The starting design is an 84-residue minibinder modelled against a YncE family protein from Actinomycetes.

Target: MQSRNTLAEIDPATLAITRRLDLPGCDHDHGLALDAAERLAFVACDGNARLLTVDLDAWKVTANQPVGVDPDVLAYDPAAARLYVACESGWLTVANRHGKTLNITGSAHLADGAHVVAVDPVTHRSYYPVPAGPGGRPALLIEEPTT

Starting binder: NSMTIAVAIGEDGKEFTLAFSQGGVNIPAQVKAPVKSDENLARKIRKVLKKAAEEDFLFKKPTIIDEEDGDPMDVELFGFKKKN

Here is the predicted structure of the unmutated complex.
């Protein structure tokens, strides 16, 4: 029997688990991001390259979409309604939220080893530490938003 | 002013990813440490949230020691916490 892949909701006052959700169709849940206003969670599964959308009010998985191989870090920009999925392969997947669903809008290879992303929710710039930038040295890639 | 906290619990209980949102700011934290019980997890979450509140970070990799059982928690904090 495979080890469980679960999402747990936590009471911010007590830090106790209030409920658990099994994540069927997810192998090795790893990346996690929230849209608190829309009551959504996004879970990346690195064992089978899936991106799950969870409705936090209905408490169920509502979507399971393909994403790049070995997804690692998720970053979410709520005002832009944009999710970034950085993969161990150095590929980035971008998705836009429309209502309670995600539309994957594109993928690109950024750099080998670029598996971490952060987004500034004010400027909407995204930041990617990479082990080998120009000249073969560690670098921080910075991308402007595309709109 | 509510906070939303969720945890993705890893396959063998050796890691978890914590995400929390307050005031429109989302901070994921990936934590490599054993999760031995629900109480143990709650204690680990508290320490991570306390550390995240102290940091002004883009990418930080602190190690936090759980004094009760001595487990090191290797934490990766990704993202912006406060500024415009």
């Amino acid at each position: 029997m495979q080890s469980r892949n679960t999402l747990a909701e936590i009471d911010p006052a007590t830090l106790a688990i209030t409920r658990r959700l099994d994540l069927p169709g997810c192998d090795h849940d790893h990346g996690l991001a929230l849209d608190a206003a829309e009551r959504l969670a996004f879970v990346a599964c690195d064992g089978n390259a899936r991106l799950l959308t969870v409705d936090l009010d209905a408490w169920k998985v509502t979507a399971n979409q393909p994403v790049g191989v070995d997804p690692d870090v998720l970053a979410y920009d709520p005002a832009a309604a944009r999710l970034y999925v950085a993969c161990e392969s150095g590929w980035l997947t971008v998705a836009n939220r429309h209502g309670k669903t995600l539309n994957i809008t594109g993928s690109a290879h950024l750099a080998d080893g670029a598996h971490v992303v952060a987004v500034d929710p004010v400027t909407h710039r995204s930041y990617y530490p990479v082990p080998a930038g120009p000249g073969g040295r560690p670098a921080l890639l910075i991308e402007e938003p595309t709109t | 002013n509510s906070m939303t906290i969720a945890v993705a619990i890893g396959e063998d209980g050796k890691e978890f990813t914590l995400a929390f949102s307050q005031g429109g700011v989302n901070i994921p934290a990936q934590v490599k440490a054993p999760v031995k019980s629900d109480e143990n997890l709650a204690r680990k979450i508290r320490k991570v949230l306390k550390k995240a509140a102290e940091e002004d970070f883009l990418f930080k990799k602190p190690t936090i020691i759980d004094e009760e059982d001595g487990d090191p928690m290797d934490v990766e904090l990704f993202g912006f916490k406060k500024k415009n």

The binder's first strand pairs with the target's backbone at T6, A8 and I10, while its second lies across target H30, L32 and L34. Its helix rests on target L15 and I17, and binder L58, F59, F78 and F80 cover a patch around target V116 and Y127. All structures and binding outcomes here are computational estimates, and none has been measured. Each step makes one substitution in the parent, the best design so far.

Q: Binder I5, in the first strand, makes a backbone hydrogen bond with target I10 and packs against I10 and P12. Is I5→F enhancing, neutral or detrimental?

A: Detrimental, the prediction says. F5 keeps its I10 contacts but trades P12 for L15. The rigid ring may fit this space less well.

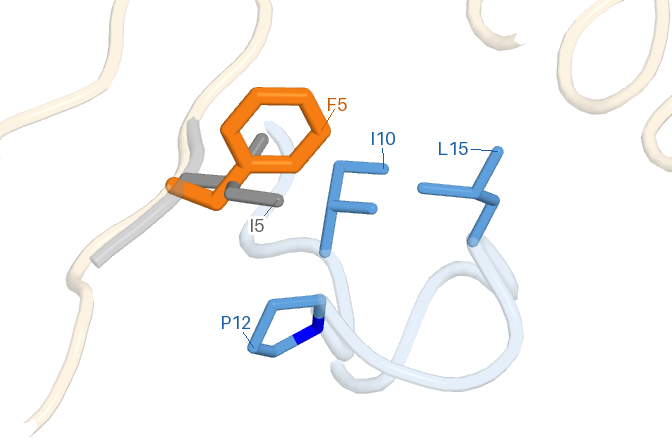
I5→F beside target I10, P12 and L15, with the old side chain gray, the new one orange and target residues blue. Throughout, dashed lines are the polar contacts of just the one model drawn; some don't hold up in repeat predictions, and the text doesn't count them.

Q: Binder M3, in a loop, rests on target P12. Is M3→Y likely to hurt the interaction?

A: No, predicted binding stays about the same. Y3 also rests on P12, which apparently accepts either a chain or a ring.

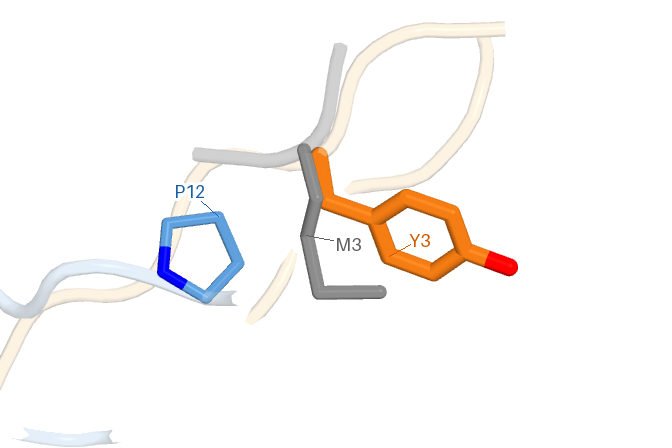
M3→Y beside target P12.

Q: Binder L49, on the helix, grazes target L15. What happens to affinity with L49→R?

A: Predicted affinity falls sharply, and no reliable binding pose emerges. So light a contact hardly explains this, but the charge may disturb the helix's own packing.

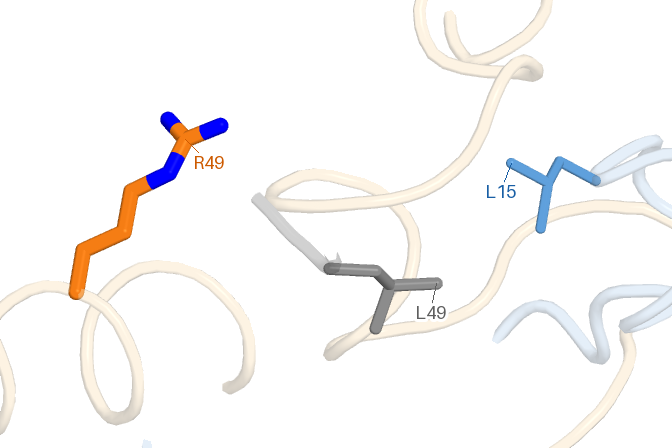
L49→R overlaid on the parent's pose, near target L15.

Q: Binder F20, in the second strand, only brushes target L34. How would you summarise the consequence of F20→R?

A: Greatly reduced predicted binding, with no dependable placement on the target. The ring may matter more for supporting the binder's fold than for touching L34.

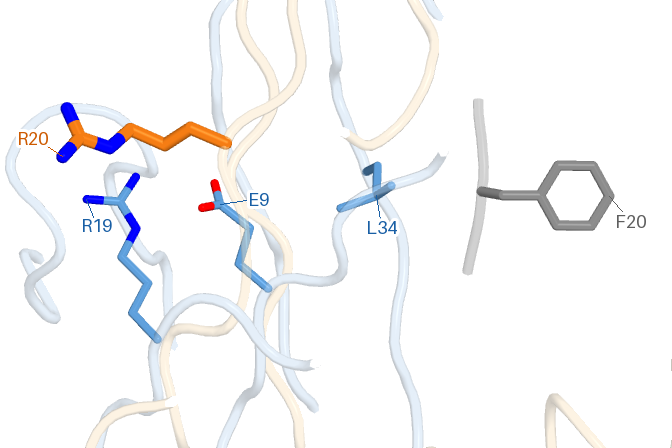
F20→R overlaid on the parent's pose, near target E9, R19 and L34.

Q: Take the same F20, at the edge of target L34. What is the effect of F20→K?

A: Predicted affinity decreases steeply, and the pose is again uncertain. Lysine and arginine fare alike, suggesting that this position needs hydrophobic bulk or tolerates positive charge poorly.

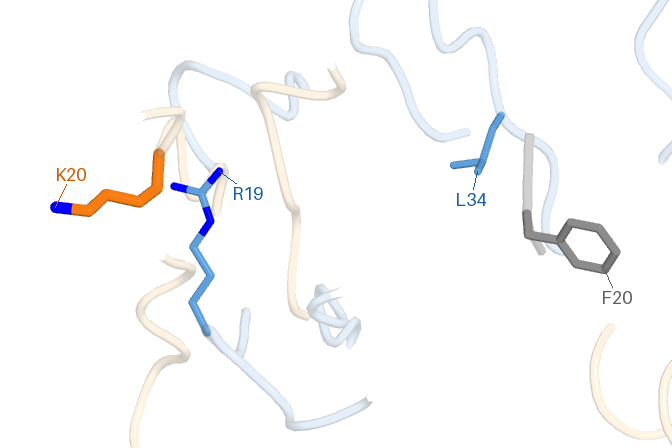
F20→K overlaid on the parent's pose, near target R19 and L34.

Q: Binder T17, in the second strand, hydrogen-bonds to the backbone of target H30 and packs against L32. Does T17→V enhance binding, harm it or do neither?

A: It is strongly detrimental in the prediction, leaving no convincing complex. Valine has threonine's shape without its hydroxyl, so the lost hydrogen bond is the likely cause.

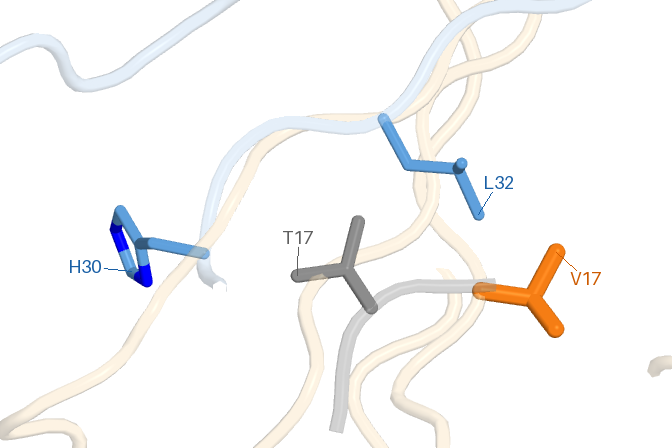
T17→V overlaid on the parent's pose, near target H30 and L32.

Q: Binder A42, on the helix, sits against target L15. Would A42→V hurt?

A: No, the predicted interaction is much the same, and V42 still meets L15. Binder S21 gains contact with target L34 and binder D38 with I17, while binder L41 leaves I17 and I45 leaves L15. These shifts may cancel out.

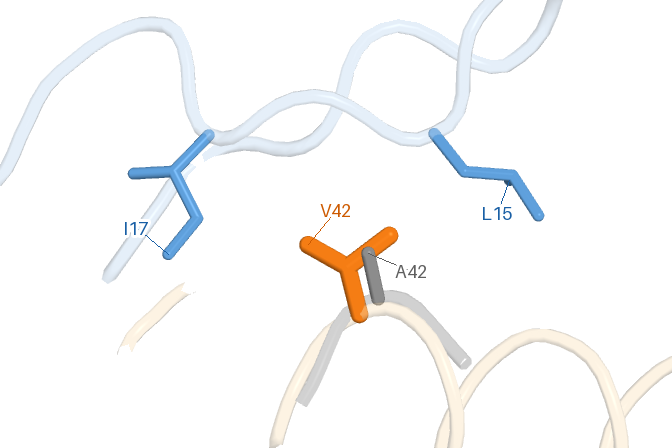
A42→V beside target L15 and I17.

Q: Return to binder I5, which lies against target I10 and P12. What happens to affinity with I5→D?

A: Predicted affinity plunges, and the binder finds no trustworthy pose. Burying a carboxylate against these nonpolar residues would probably cost it water without supplying a partner.

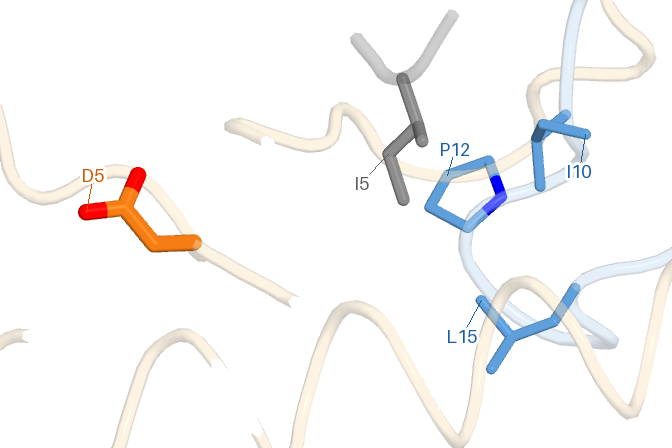
I5→D overlaid on the parent's pose, near target I10, P12 and L15.

Q: With binder I5 still on target I10 and P12, what is the consequence of I5→L?

A: Essentially unaltered predicted binding. L5 keeps the backbone bond and packing with I10 but lets go of P12. Losing P12 is therefore unlikely to explain phenylalanine's result alone, and the site seems to prefer a medium-sized aliphatic side chain.

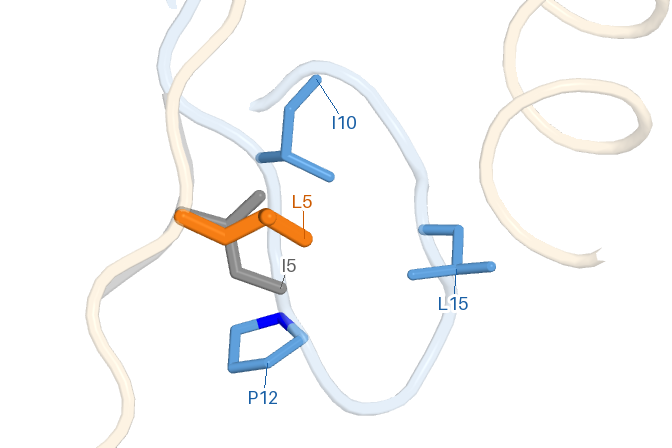
I5→L beside target I10, P12 and L15.

Q: Binder V7, in the first strand, pairs with the backbone of target A8 and packs against I10. How does V7→K affect affinity?

A: Predicted affinity decreases greatly, with no well-defined complex. A long, charged side chain probably cannot fit where the strands meet.

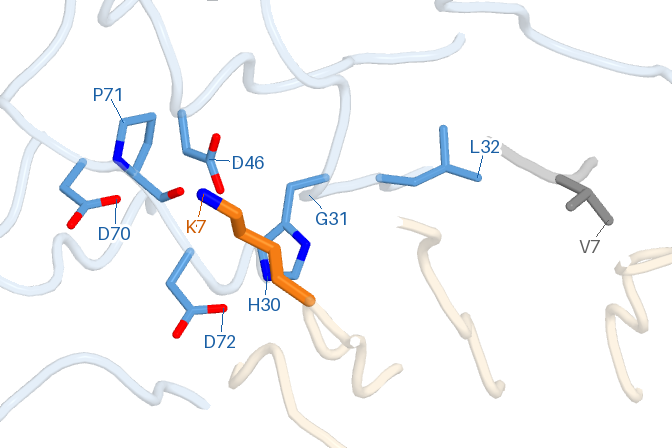
V7→K overlaid on the parent's pose, near target residues including H30, L32, D46 and D72.

Q: For the same V7, between target A8 and I10, how would you classify V7→R?

A: Severely detrimental in the prediction, again without a reliable pose. Like lysine, arginine adds length and charge where a compact, strand-favoring hydrophobe seems to be needed.

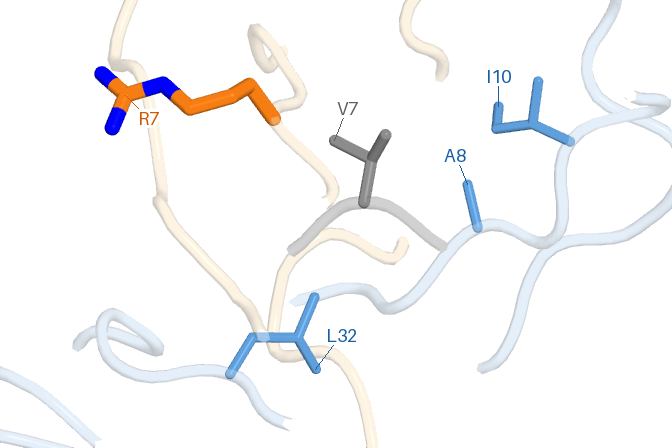
V7→R overlaid on the parent's pose, near target A8, I10 and L32.

Q: Binder R46, on the helix, leans on target L15. Is R46→L likely to weaken the interaction?

A: No, predicted binding hardly moves. L46 keeps the L15 contact, though binder F80 slips off target V119. Arginine probably contributes through its hydrocarbon stem, which leucine can replace.

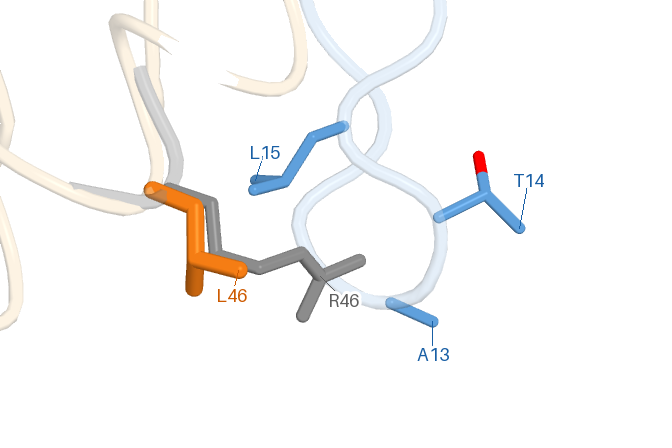
R46→L beside target A13, T14 and L15.

Q: Binder F80, in a loop, packs against target V119, D120 and Y127. What happens to affinity with F80→N?

A: Predicted affinity holds roughly steady, although N80 only skims V119 and P121. The ring's contacts apparently contribute little, perhaps because they lie at the rim of the interface.

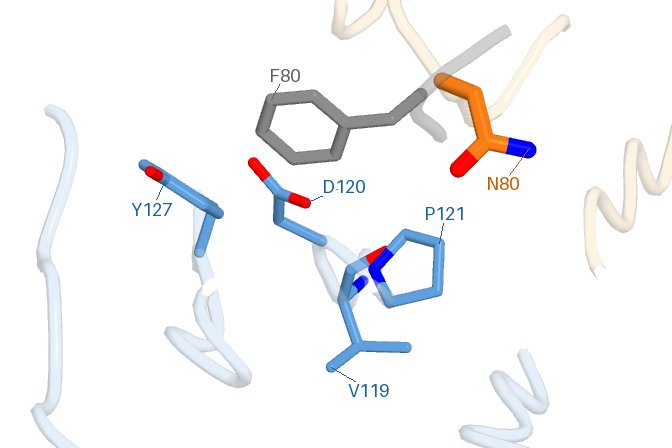
F80→N beside target V119, D120, P121 and Y127.

Q: Binder G10, in the loop after the first strand, lightly touches target R4 and D29. What follows from G10→A?

A: Enhanced predicted binding, so this variant becomes the parent. A10 packs against target H28, and binder E11 gains packing and a backbone hydrogen bond with target N5. The methyl group may steady the loop in a shape that suits the target.

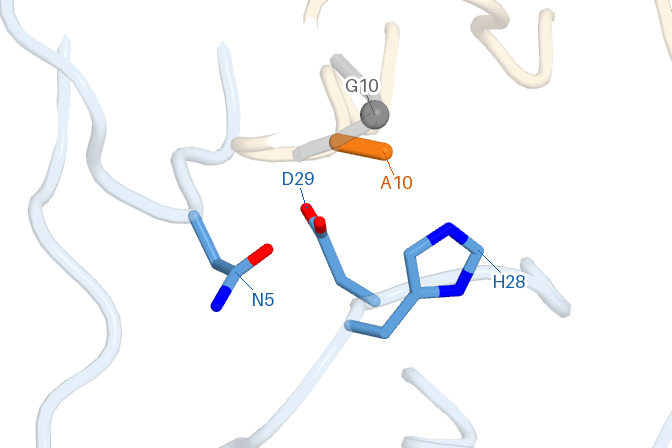
G10→A beside target N5, H28 and D29.

Q: In this parent, binder L49 still grazes target L15. What is the effect of L49→I?

A: No discernible effect on predicted affinity, though I49 makes no consistent target contact. Set beside the arginine result, this suggests that staying hydrophobic matters more here than reaching L15.

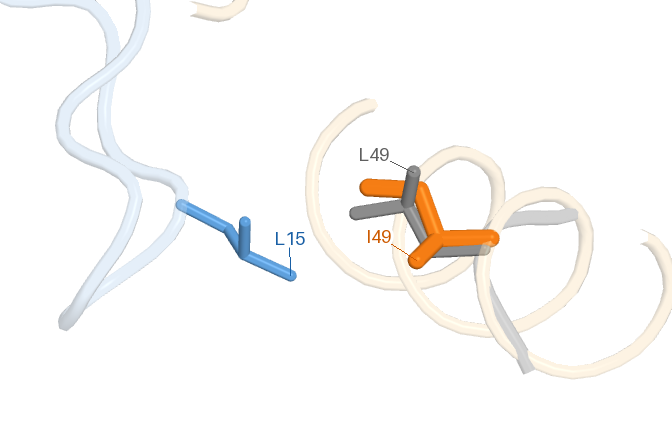
L49→I near target L15.

Q: Binder P28, in the third strand, just reaches target L32 and L74. Is P28→I enhancing, neutral or detrimental?

A: Enhancing, by prediction, and it joins G10→A in the parent. I28 lightly touches target L32, A33 and L74, while binder A10 leaves H28 and binder N26 loses a hydrogen bond to the backbone of target L34. These contacts do not explain the gain; isoleucine may simply suit a strand better than proline.

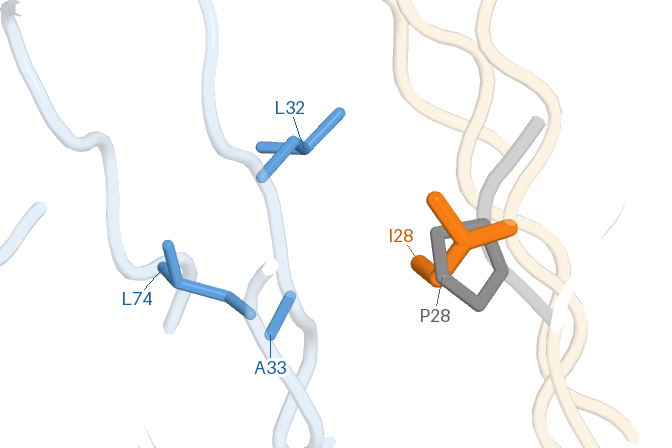
P28→I beside target L32, A33 and L74.

Q: Binder L58, in a loop, packs against target A118 and Y127. Is L58→G likely to hurt?

A: Yes, predicted binding weakens, and the parent stays. G58 has no lasting target contact, although binder F80 now reaches A118. Glycine probably gives up useful hydrophobic packing and loosens the loop.

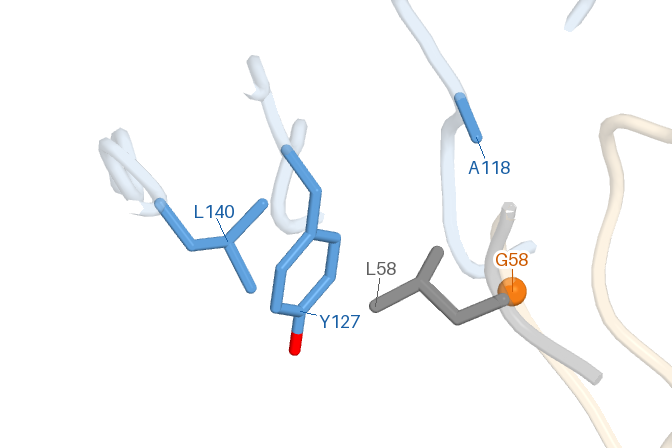
L58→G near target A118, Y127 and L140.

The best design overall carries G10→A and P28→I. It is predicted to bind far better than the starting design, with a confidently modelled interface.

Final binder: NSMTIAVAIAEDGKEFTLAFSQGGVNIIAQVKAPVKSDENLARKIRKVLKKAAEEDFLFKKPTIIDEEDGDPMDVELFGFKKKN

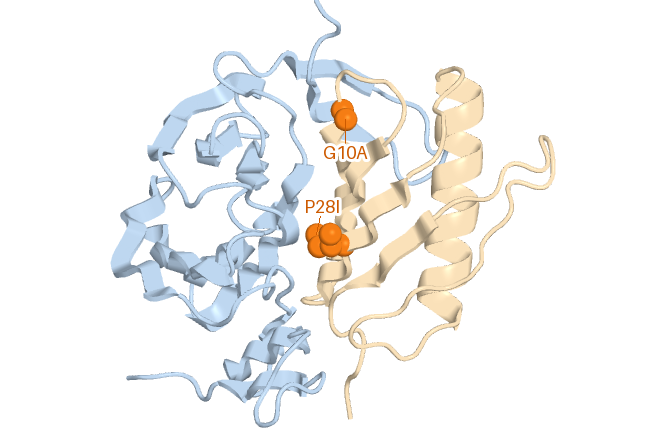
The whole final complex, with the target pale blue, the binder pale orange and the side chains at binder positions 10 and 28 as orange spheres.

What does this target want from a binder? The predictions favor a strand paired with target T6, A8 and I10, carrying isoleucine or leucine at binder position 5 and valine at 7. They favor threonine at binder 17 for its bond to target H30, and leucine at 58 against target A118 and Y127. Alanine at binder 10 and isoleucine at 28 are preferred, possibly for their effect on the binder's own shape. Binder F59 on the Y127 patch, Q30 bonded to target D72 and D38 paired with target R20 also persist in the modelled interface, though no step tests them.

Binder positions 3, 42, 46 and 80 tolerate the changes tried. The predictions argue against phenylalanine or aspartate at 5, valine at 17, glycine at 58, and positive charge in place of the hydrophobic side chains at 7, 20 and 49, even where those side chains scarcely meet the target.